Side-chain swaps in a minibinder against a bacterial outer membrane protein

The target is a bacterial outer membrane protein beta-barrel domain-containing protein.

Target sequence: MKKLILIFLLFLCYNVYGQSSAAAIKLGIFNPGASDAGFIIGYEGGKYIDENFNFGWSIDWFRKNFVDKTLANSFNEIYGIEESLNELRASTNLYDFPIMMNITAKIPVAPRSKIYATGAVGIDVLIIDYRNFENPENSELKGAFDFSWRIGAGFAYNIGARSELLLEIDYNQSEPSWTYEVDVQPVGKKTFERRYDMSGFMFRAGFRFYY

Starting binder sequence: GLSEEERQEKILDVIKLLLAKFKAQQKKRALQDMYEHITFGLLDHVLKKEPESLRKRVKKIFEDFEKEVEEEGIKDPQIKEFLLIVKAKFKAAD

Structure prediction before any mutation:
């Protein structure tokens, strides 16, 4: 019963959203101030008014793993041979998830070729995966978020009636933060803030399909 | 195998390495956070499970690091916060 209802609802959504719709995948490199450059992949969905104007939403996933091999080897010498556990002690994962609304405007410059500008606003969700020192298989997650904006420019090349290849450069602005308290005796609790500069340039290639 | 003296010297060397890496990452906050987190974990281990003689030597390393930060004119608020937390950890262990 519920599976048939879900299938029917998906079919209805397909028919409604199959008109004047666009979807894209973009992937590349993002170099935020708070970390080294890492991999980013994203999905965009939305509508188009004509061939030259799109609006919609996007969600991106950025990942960077940090491992200090020299430190991991030093831990192996001190704590014996559990190499995978000592490598985890010397590592951190950083995940960033921009969730945005966007607008794209294009200008034809040649057959099949358009230049475009894009702008976006939304939120940025940062998650940092720390490892517990005593039990490194255990993750200690910290999360932060901030308002985010992005601007970009790119080149689109039609490879079919409904499809285009994209090359894009963006600047993303975001500075997620969180606070914590430390009991500093005898003064009492003191509040500290961590800010992470997730601002920087993205270089991405992509594919957009109109349907 | 390491002798006990060799093991303790390695712990001291690792703490010095962590502090050097932590200081070096003043702009890369995610990396700085990693080294800070590891340093706190190792310090907590030392304060709970290592002999008093090693604890005193470790305390000296953090005191020397504080002097180094002052002499270099480093004003990074994360390093200042780090030093406050370290002092609190040593005081709580007394």
């Amino acid at each position: 019963m519920k599976k048939l209802i879900l299938i029917f609802l998906l079919f209805l959504c397909y028919n409604v959203y199959g008109q004047s719709s666009a979807a894209a995948i973009k992937l590349g490199i993002f170099n935020p101030g708070a970390s080294d450059a890492g991999f980013i992949i994203g999905y965009e969905g939305g509508k188009y008014i004509d061939e030259n104007f799109n609006f919609g939403w996007s969600i991106d996933w950025f990942r960077k793993n940090f491992v200090d091999k020299t430190l991991a080897n030093s831990f192996n010498e001190i704590y014996g041979i559990e190499e995978s556990l000592n490598e985890l002690r010397a590592s951190t994962n950083l995940y960033d998830f921009p969730i945005m609304m966007n607008i794209t405007a294009k200008i034809p410059v040649a057959p099949r070729s358009k230049i475009y500008a894009t702008g976006a606003v939304g939120i940025d969700v940062l998650i940092i995966d720390y490892r517990n020192f005593e039990n490194p298989e255990n993750s200690e997650l910290k999360g932060a978020f901030d308002f985010s904006w992005r601007i970009g420019a790119g080149f689109a090349y039609n490879i079919g009636a409904r499809s285009e290849l994209l090359l894009e450069i963006d600047y993303n602005q975001s500075e997620p933060s969180w606070t914590y308290e430390v009991d500093v005796q005898p003064v009492g609790k003191k509040t500290f803030e961590r800010r992470y500069d997730m601002s920087g340039f993205m270089f991405r290639a992509g594919f957009r399909f109109y349907y | 195998g390491l002798s006990e003296e060799e093991r303790q010297e390695k712990i001291l060397d690792v703490i010095k390495l962590l502090l050097a890496k932590f200081k070096a990452q003043q702009k890369k906050r995610a990396l700085q956070d990693m080294y800070e987190h590891i340093t706190f974990g190792l310090l907590d281990h030392v304060l709970k499970k290592e002999p008093e003689s090693l604890r005193k030597r470790v305390k000296k390393i953090f005191e020397d690091f504080e002097k180094e930060v002052e002499e270099e004119g480093i004003k990074d608020p994360q390093i200042k916060e780090f030093l406050l937390i370290v002092k609190a950890k040593f005081k709580a262990a007394d």

All structures and binding effects described here are computed predictions, and none has been measured.

Step 1. Lys27→Asp ranks far worse than the starting design and is dropped. Lys27, in the loop after the binder's first helix, only grazes target Gly33 and Ala34, yet with aspartate the complex has no reliably predicted arrangement. Such light contacts do not explain the result, though the reversed charge may be repelled by nearby target Asp36.

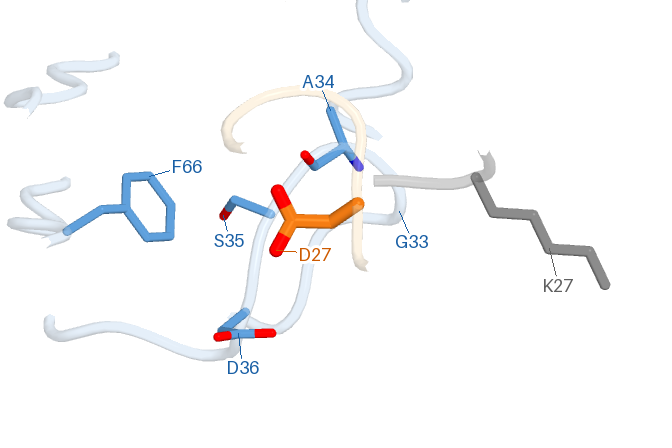
Lys27→Asp, laid onto the earlier design's pose near target Gly33, Ala34 and Asp36, with the old side chain gray, the new one orange and target residues blue. Dashes in these pictures mark polar contacts in a single prediction; a bond that most other predictions lack is treated as absent in the text.

Step 2. Val14→Ile leaves predicted affinity about the same. Valine, in the binder's first helix, rests against Phe75 and Ile78 of a target helix. Isoleucine keeps both and reaches Ser74, while binder His45 loses its contact with target Tyr79. The site seems to accommodate an extra carbon without rewarding it, and valine stays.

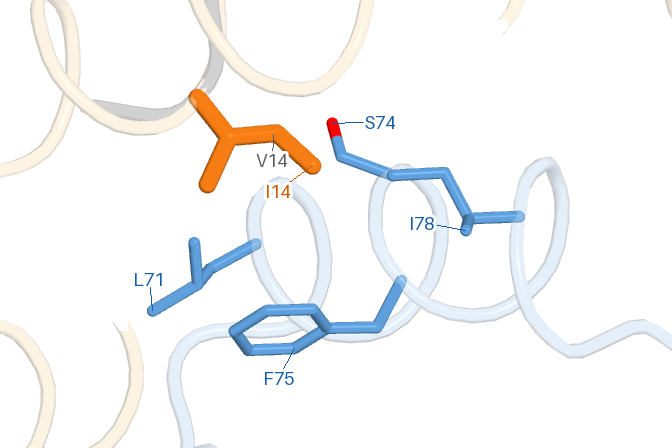
Val14→Ile beside target Ser74, Phe75 and Ile78.

Step 3. Leu42→Phe is predicted to strengthen binding. From the binder's second helix, leucine touches only target Phe133, whereas phenylalanine also reaches Phe75 and Tyr79. Binder His45 gains contact with target Glu134 as well. The ring probably fills a space among the target's aromatic side chains that leucine cannot span. This variant becomes the best design so far.

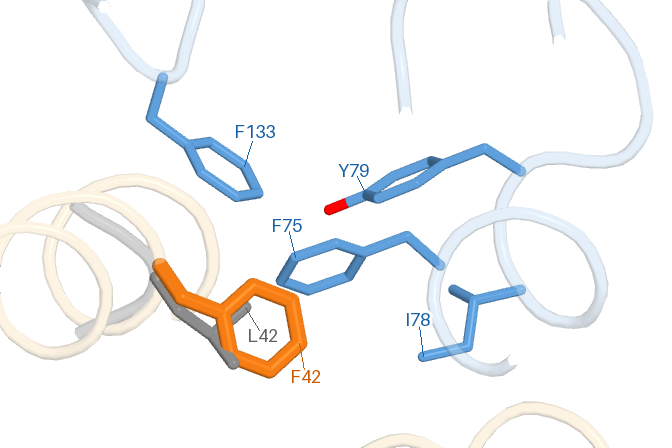
Leu42→Phe among target Phe75, Tyr79 and Phe133.

Step 4. Arg29→Lys ranks level with the best design so far and is not kept. Arginine, early in the binder's second helix, lies against target Tyr196. Lysine gives up that contact and shows a backbone hydrogen bond to target Ala34, which needs no particular side chain. Elsewhere, binder Lys28 and Ala30 gain contacts and His37 loses its hydrogen bond to target Glu140, so small changes may cancel.

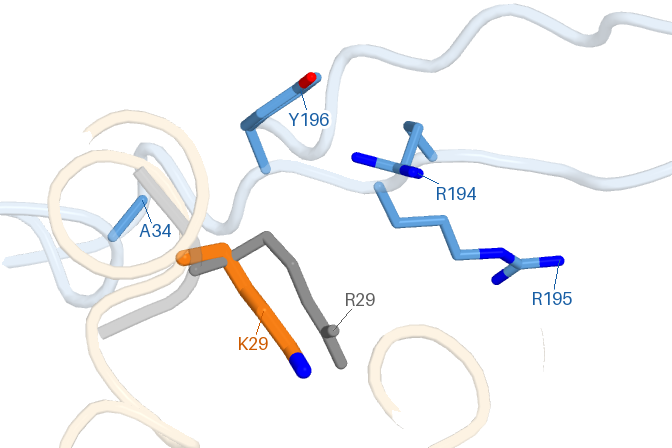
Arg29→Lys near target Ala34 and Tyr196.

Step 5. With Glu81→Trp, predicted affinity hardly moves. Glutamate, in the binder's fourth helix, touches Phe192 and forms a salt bridge with Arg194, both on a target strand. Tryptophan keeps Phe192 and trades the bridge for contact with Lys190. Either the new surface compensates or the bridge contributes little. Glutamate is retained.

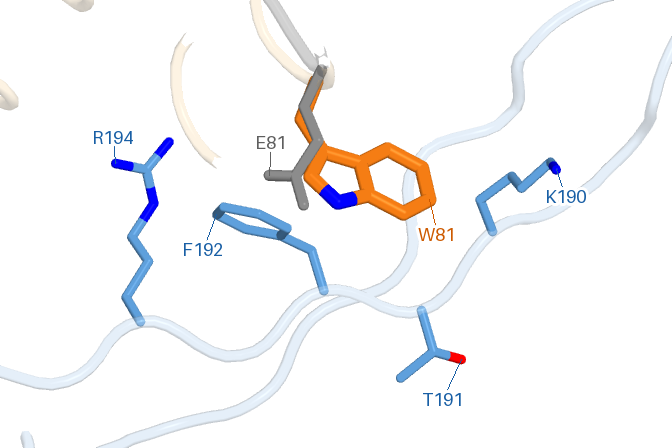
Glu81→Trp beside target Lys190, Phe192 and Arg194.

Step 6. Glu81→Ala also has no clear effect on the ranking and is set aside. Alanine loses the bridge to target Arg194 but touches Tyr180 and Phe192, while binder Ala30 picks up target Leu94. Since both a small and a large uncharged residue can replace glutamate, the bridge appears dispensable.

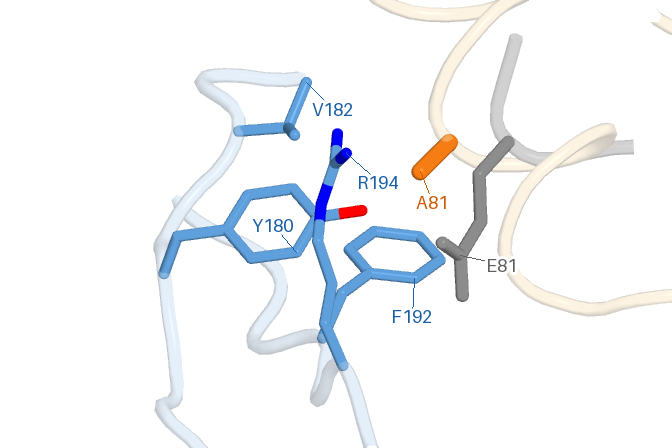
Glu81→Ala near target Tyr180, Phe192 and Arg194.

Step 7. Glu36→Ala is expected neither to help nor to hurt, and is not adopted. This glutamate, in the binder's second helix, also pairs with target Arg194. Alanine makes no lasting contact, but binder Gln78 gains a hydrogen bond to the arginine. With that bond and Glu81 available, Arg194 may have partners to spare.

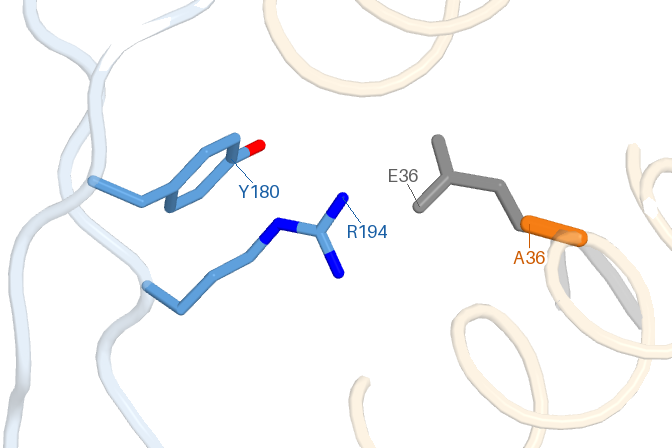
Glu36→Ala near target Tyr180 and Arg194.

Step 8. Predicted affinity falls with Ile11→Phe, so isoleucine stays. Both residues meet target Ile78 from the binder's first helix, and the ring finds no new partner. Binder Leu17 and Tyr35 gain contact with target Leu71, and Lys28 with Ser35, but binder His45 loses its hold on target Tyr79 and Phe133. The extra bulk plausibly shifts the binder's helices and loosens that aromatic region.

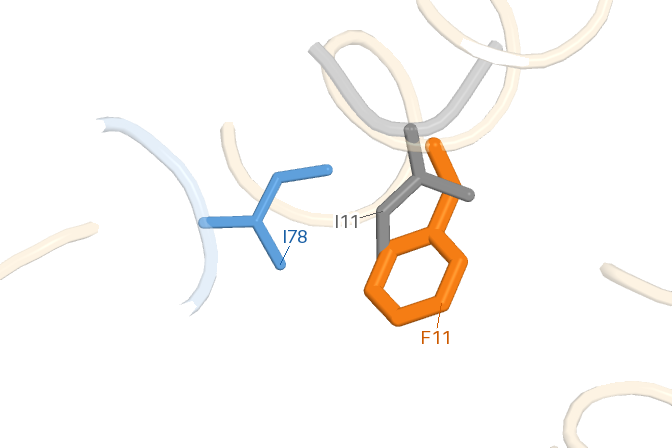
Ile11→Phe against target Ile78.

Step 9. Phe42→Tyr ranks about equal to the best design so far, which keeps phenylalanine. Tyrosine preserves the contacts with target Phe75, Tyr79 and Phe133 and adds a hydrogen bond to Tyr79, while binder His37 loses its bond to target Glu140. The ring seems to be what matters: a hydroxyl must give up bonds to water to make a new one, often for little net gain.

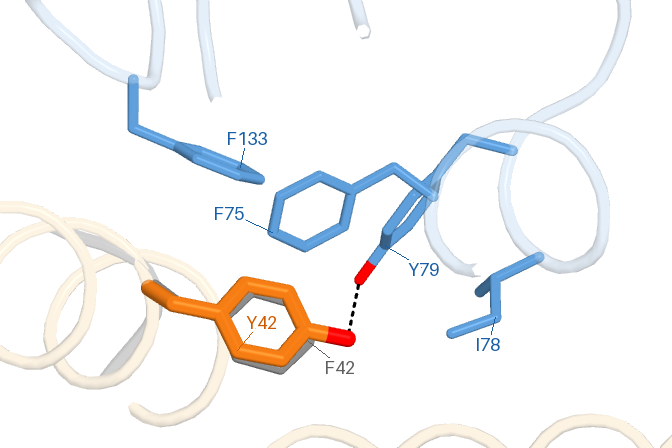
Phe42→Tyr among target Phe75, Tyr79 and Phe133.

Step 10. Lys28→His makes little difference to predicted binding and is not carried forward. In the binder's loop, lysine forms a salt bridge with target Asp36. Histidine hydrogen-bonds to that aspartate instead and also touches Ser35 and Phe66, while binder Arg29 and Ala30 add contacts nearby. A hydrogen bond with extra packing apparently substitutes for the charge pair.

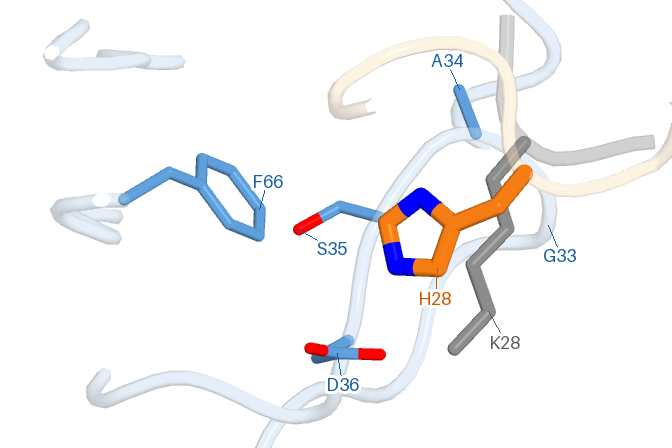
Lys28→His beside target Ser35, Asp36 and Phe66.

Step 11. Ile38→Glu is predicted to weaken binding and is discarded. Isoleucine, in the middle of the binder's second helix, nestles against target Leu71, Phe75 and Ala90. Glutamate only brushes these residues, Arg89 and Ser91. Binder Val14 also loses target Phe75, and binder Met34 loses Ser91. A carboxylate is costly to strip of water, so it probably suits this nonpolar patch poorly.

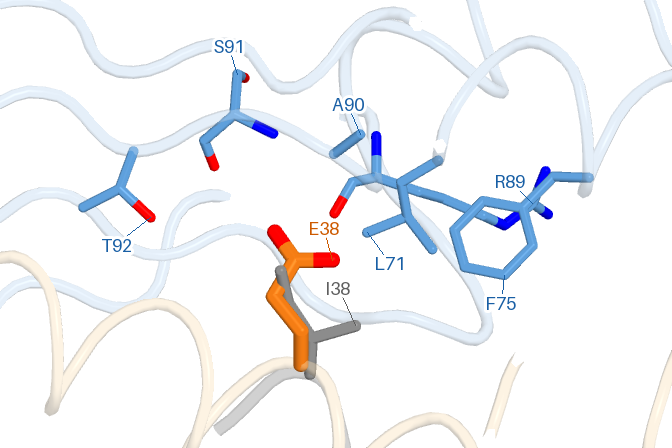
Ile38→Glu near target Leu71, Phe75, Arg89 and Ala90.

Step 12. Leu2→Ala leaves the ranking essentially unchanged. Leucine, at the binder's N-terminal end, leans on target Glu77, and alanine has no persistent contact. This peripheral touch seems to add little, but removing it brings no gain, so leucine remains.

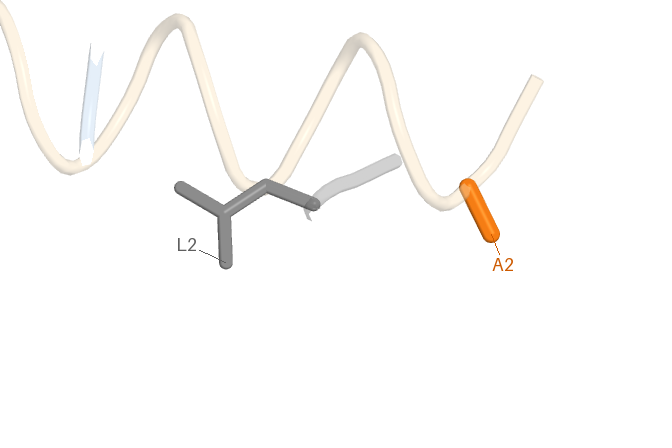
Leu2→Ala, with the old binder laid onto the new pose and no target residue close enough to be drawn.

Step 13. Ile38→Trp ranks neither higher nor lower and is not kept. Tryptophan retains target Leu71 and Ala90, loses Phe75, reaches Asp68 and Ser91, and hydrogen-bonds to the backbone of Arg89. Meanwhile binder Val14 parts from target Phe75 and Ile78, and binder Lys21 loses its packing against Asp68. Unlike glutamate, a large hydrophobic residue is tolerated, though its gains may be offset by displacing the first helix.

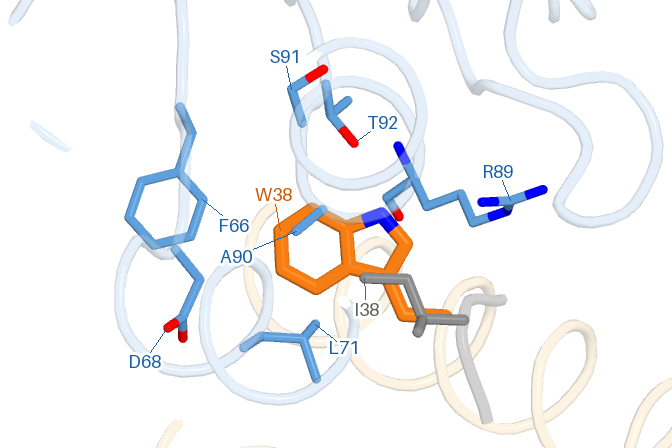
Ile38→Trp near target Asp68, Leu71, Arg89, Ala90 and Ser91.

Step 14. Predicted affinity rises with Asp33→Ser. Aspartate, in the binder's second helix, sits against target Tyr130 and Tyr196, hydrogen-bonds to Tyr196 and forms a salt bridge with Arg194. Serine keeps only the contact and bond with Tyr196, and binder Ala30 gains target Leu94. The lost contacts do not explain a gain, but partly burying a charge between tyrosines may cost more than the bridge repays. Ser33 joins Phe42 in the best design so far.

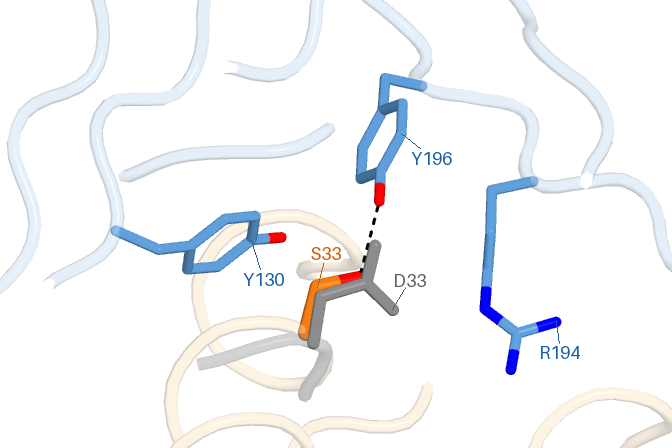
Asp33→Ser near target Tyr130, Arg194 and Tyr196.

Step 15. Ala30→Ile brings no clear change in predicted affinity, and alanine stays. Near the start of the binder's second helix, alanine touches target Ala34 and Leu94, with a backbone hydrogen bond to Ala34. Isoleucine keeps all this and extends to Ser35, Phe66, Ile128 and Tyr196, while binder Leu84 gains target Val184. There appears to be room here, but the contacts do not reveal why filling it earns nothing.

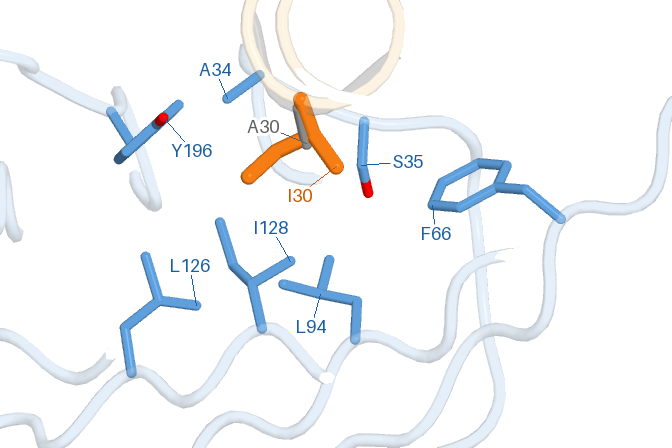
Ala30→Ile among target Ala34, Phe66, Leu94, Ile128 and Tyr196.

Step 16. Met34→Lys is expected to hurt binding and is dropped. Methionine, in the binder's second helix, lies across Phe66, Ser91 and Thr92 on the target's strands. Lysine keeps Phe66 and Thr92, loses Ser91, and hydrogen-bonds to the backbone at Phe66 and Ala90. Those bonds probably cannot repay the cost of placing a charge where an uncharged chain fits.

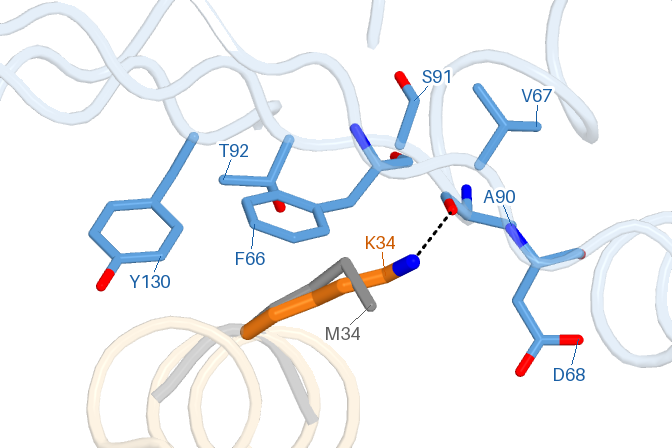
Met34→Lys beside target Phe66, Ala90, Ser91 and Thr92.

Step 17. Leu84→Ile ranks much the same as the best design so far, which keeps leucine. Both residues touch target Phe192 from the binder's fourth helix, and isoleucine also reaches Val184. This nonpolar contact seems insensitive to where the side chain branches.

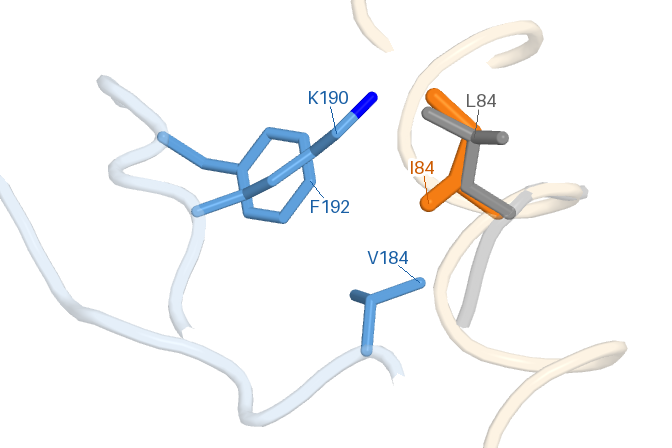
Leu84→Ile near target Val184 and Phe192.

Step 18. With Val14→Phe, predicted affinity falls sharply, and the swap is rejected. The ring keeps valine's partners, target Phe75 and Ile78, and adds Leu71 and Ser74. Binder Lys21 gains target Leu71 and binder Ser33 gains Tyr130, but binder Leu2, Arg7 and Lys10 lose their packing against target Glu77, Ile78 and Ser74, respectively. Since isoleucine is tolerated, phenylalanine likely exceeds the available space and levers the start of the first helix away.

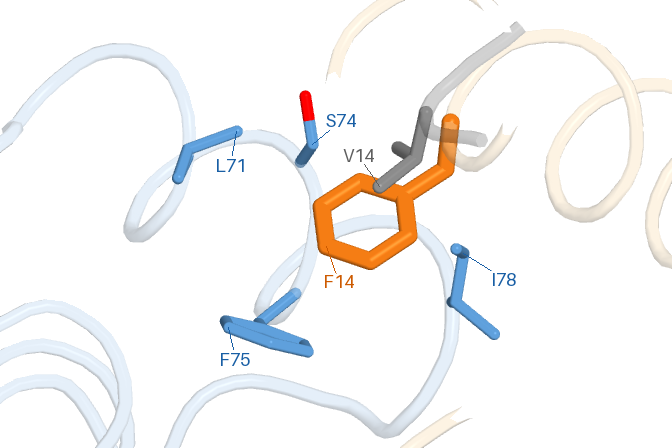
Val14→Phe against target Leu71, Ser74, Phe75 and Ile78.

The best design overall carries Leu42→Phe/Asp33→Ser. It ranks far better than the starting design, and its interface is predicted with confidence.

Final binder sequence: GLSEEERQEKILDVIKLLLAKFKAQQKKRALQSMYEHITFGFLDHVLKKEPESLRKRVKKIFEDFEKEVEEEGIKDPQIKEFLLIVKAKFKAAD

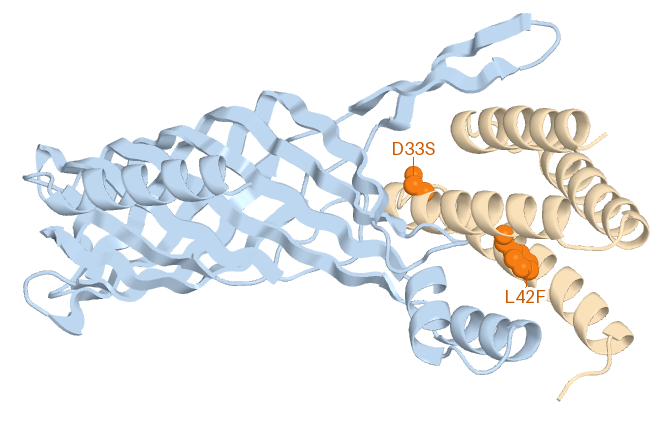
The final complex, with the target pale blue, the binder pale orange and the side chains that differ from the start shown as orange spheres.

Against this target, the predictions favor a well-fitted nonpolar core carried by the binder's first two helices. Binder position 42 does best with an aromatic ring, phenylalanine or tyrosine, among target Phe75, Tyr79 and Phe133. Position 38 calls for a hydrophobic residue against target Leu71 and Ala90, and position 34 prefers methionine to lysine beside target Phe66. Positions 11 and 14 favor compact aliphatic side chains against the target helix bearing Ile78. At position 33, small, neutral serine bonded to target Tyr196 is preferred to aspartate.

The models are more permissive at binder positions 2, 28, 29, 30, 36, 81 and 84, where the swaps tried change little, and no single salt bridge to target Arg194 appears essential. They disfavor phenylalanine at 11 or 14, lysine at 34, glutamate at 38, and aspartate in place of Lys27. Added contacts alone do not raise predicted affinity; the side chain seems to need both a size that leaves its neighbors seated and a polarity that matches the surface it covers.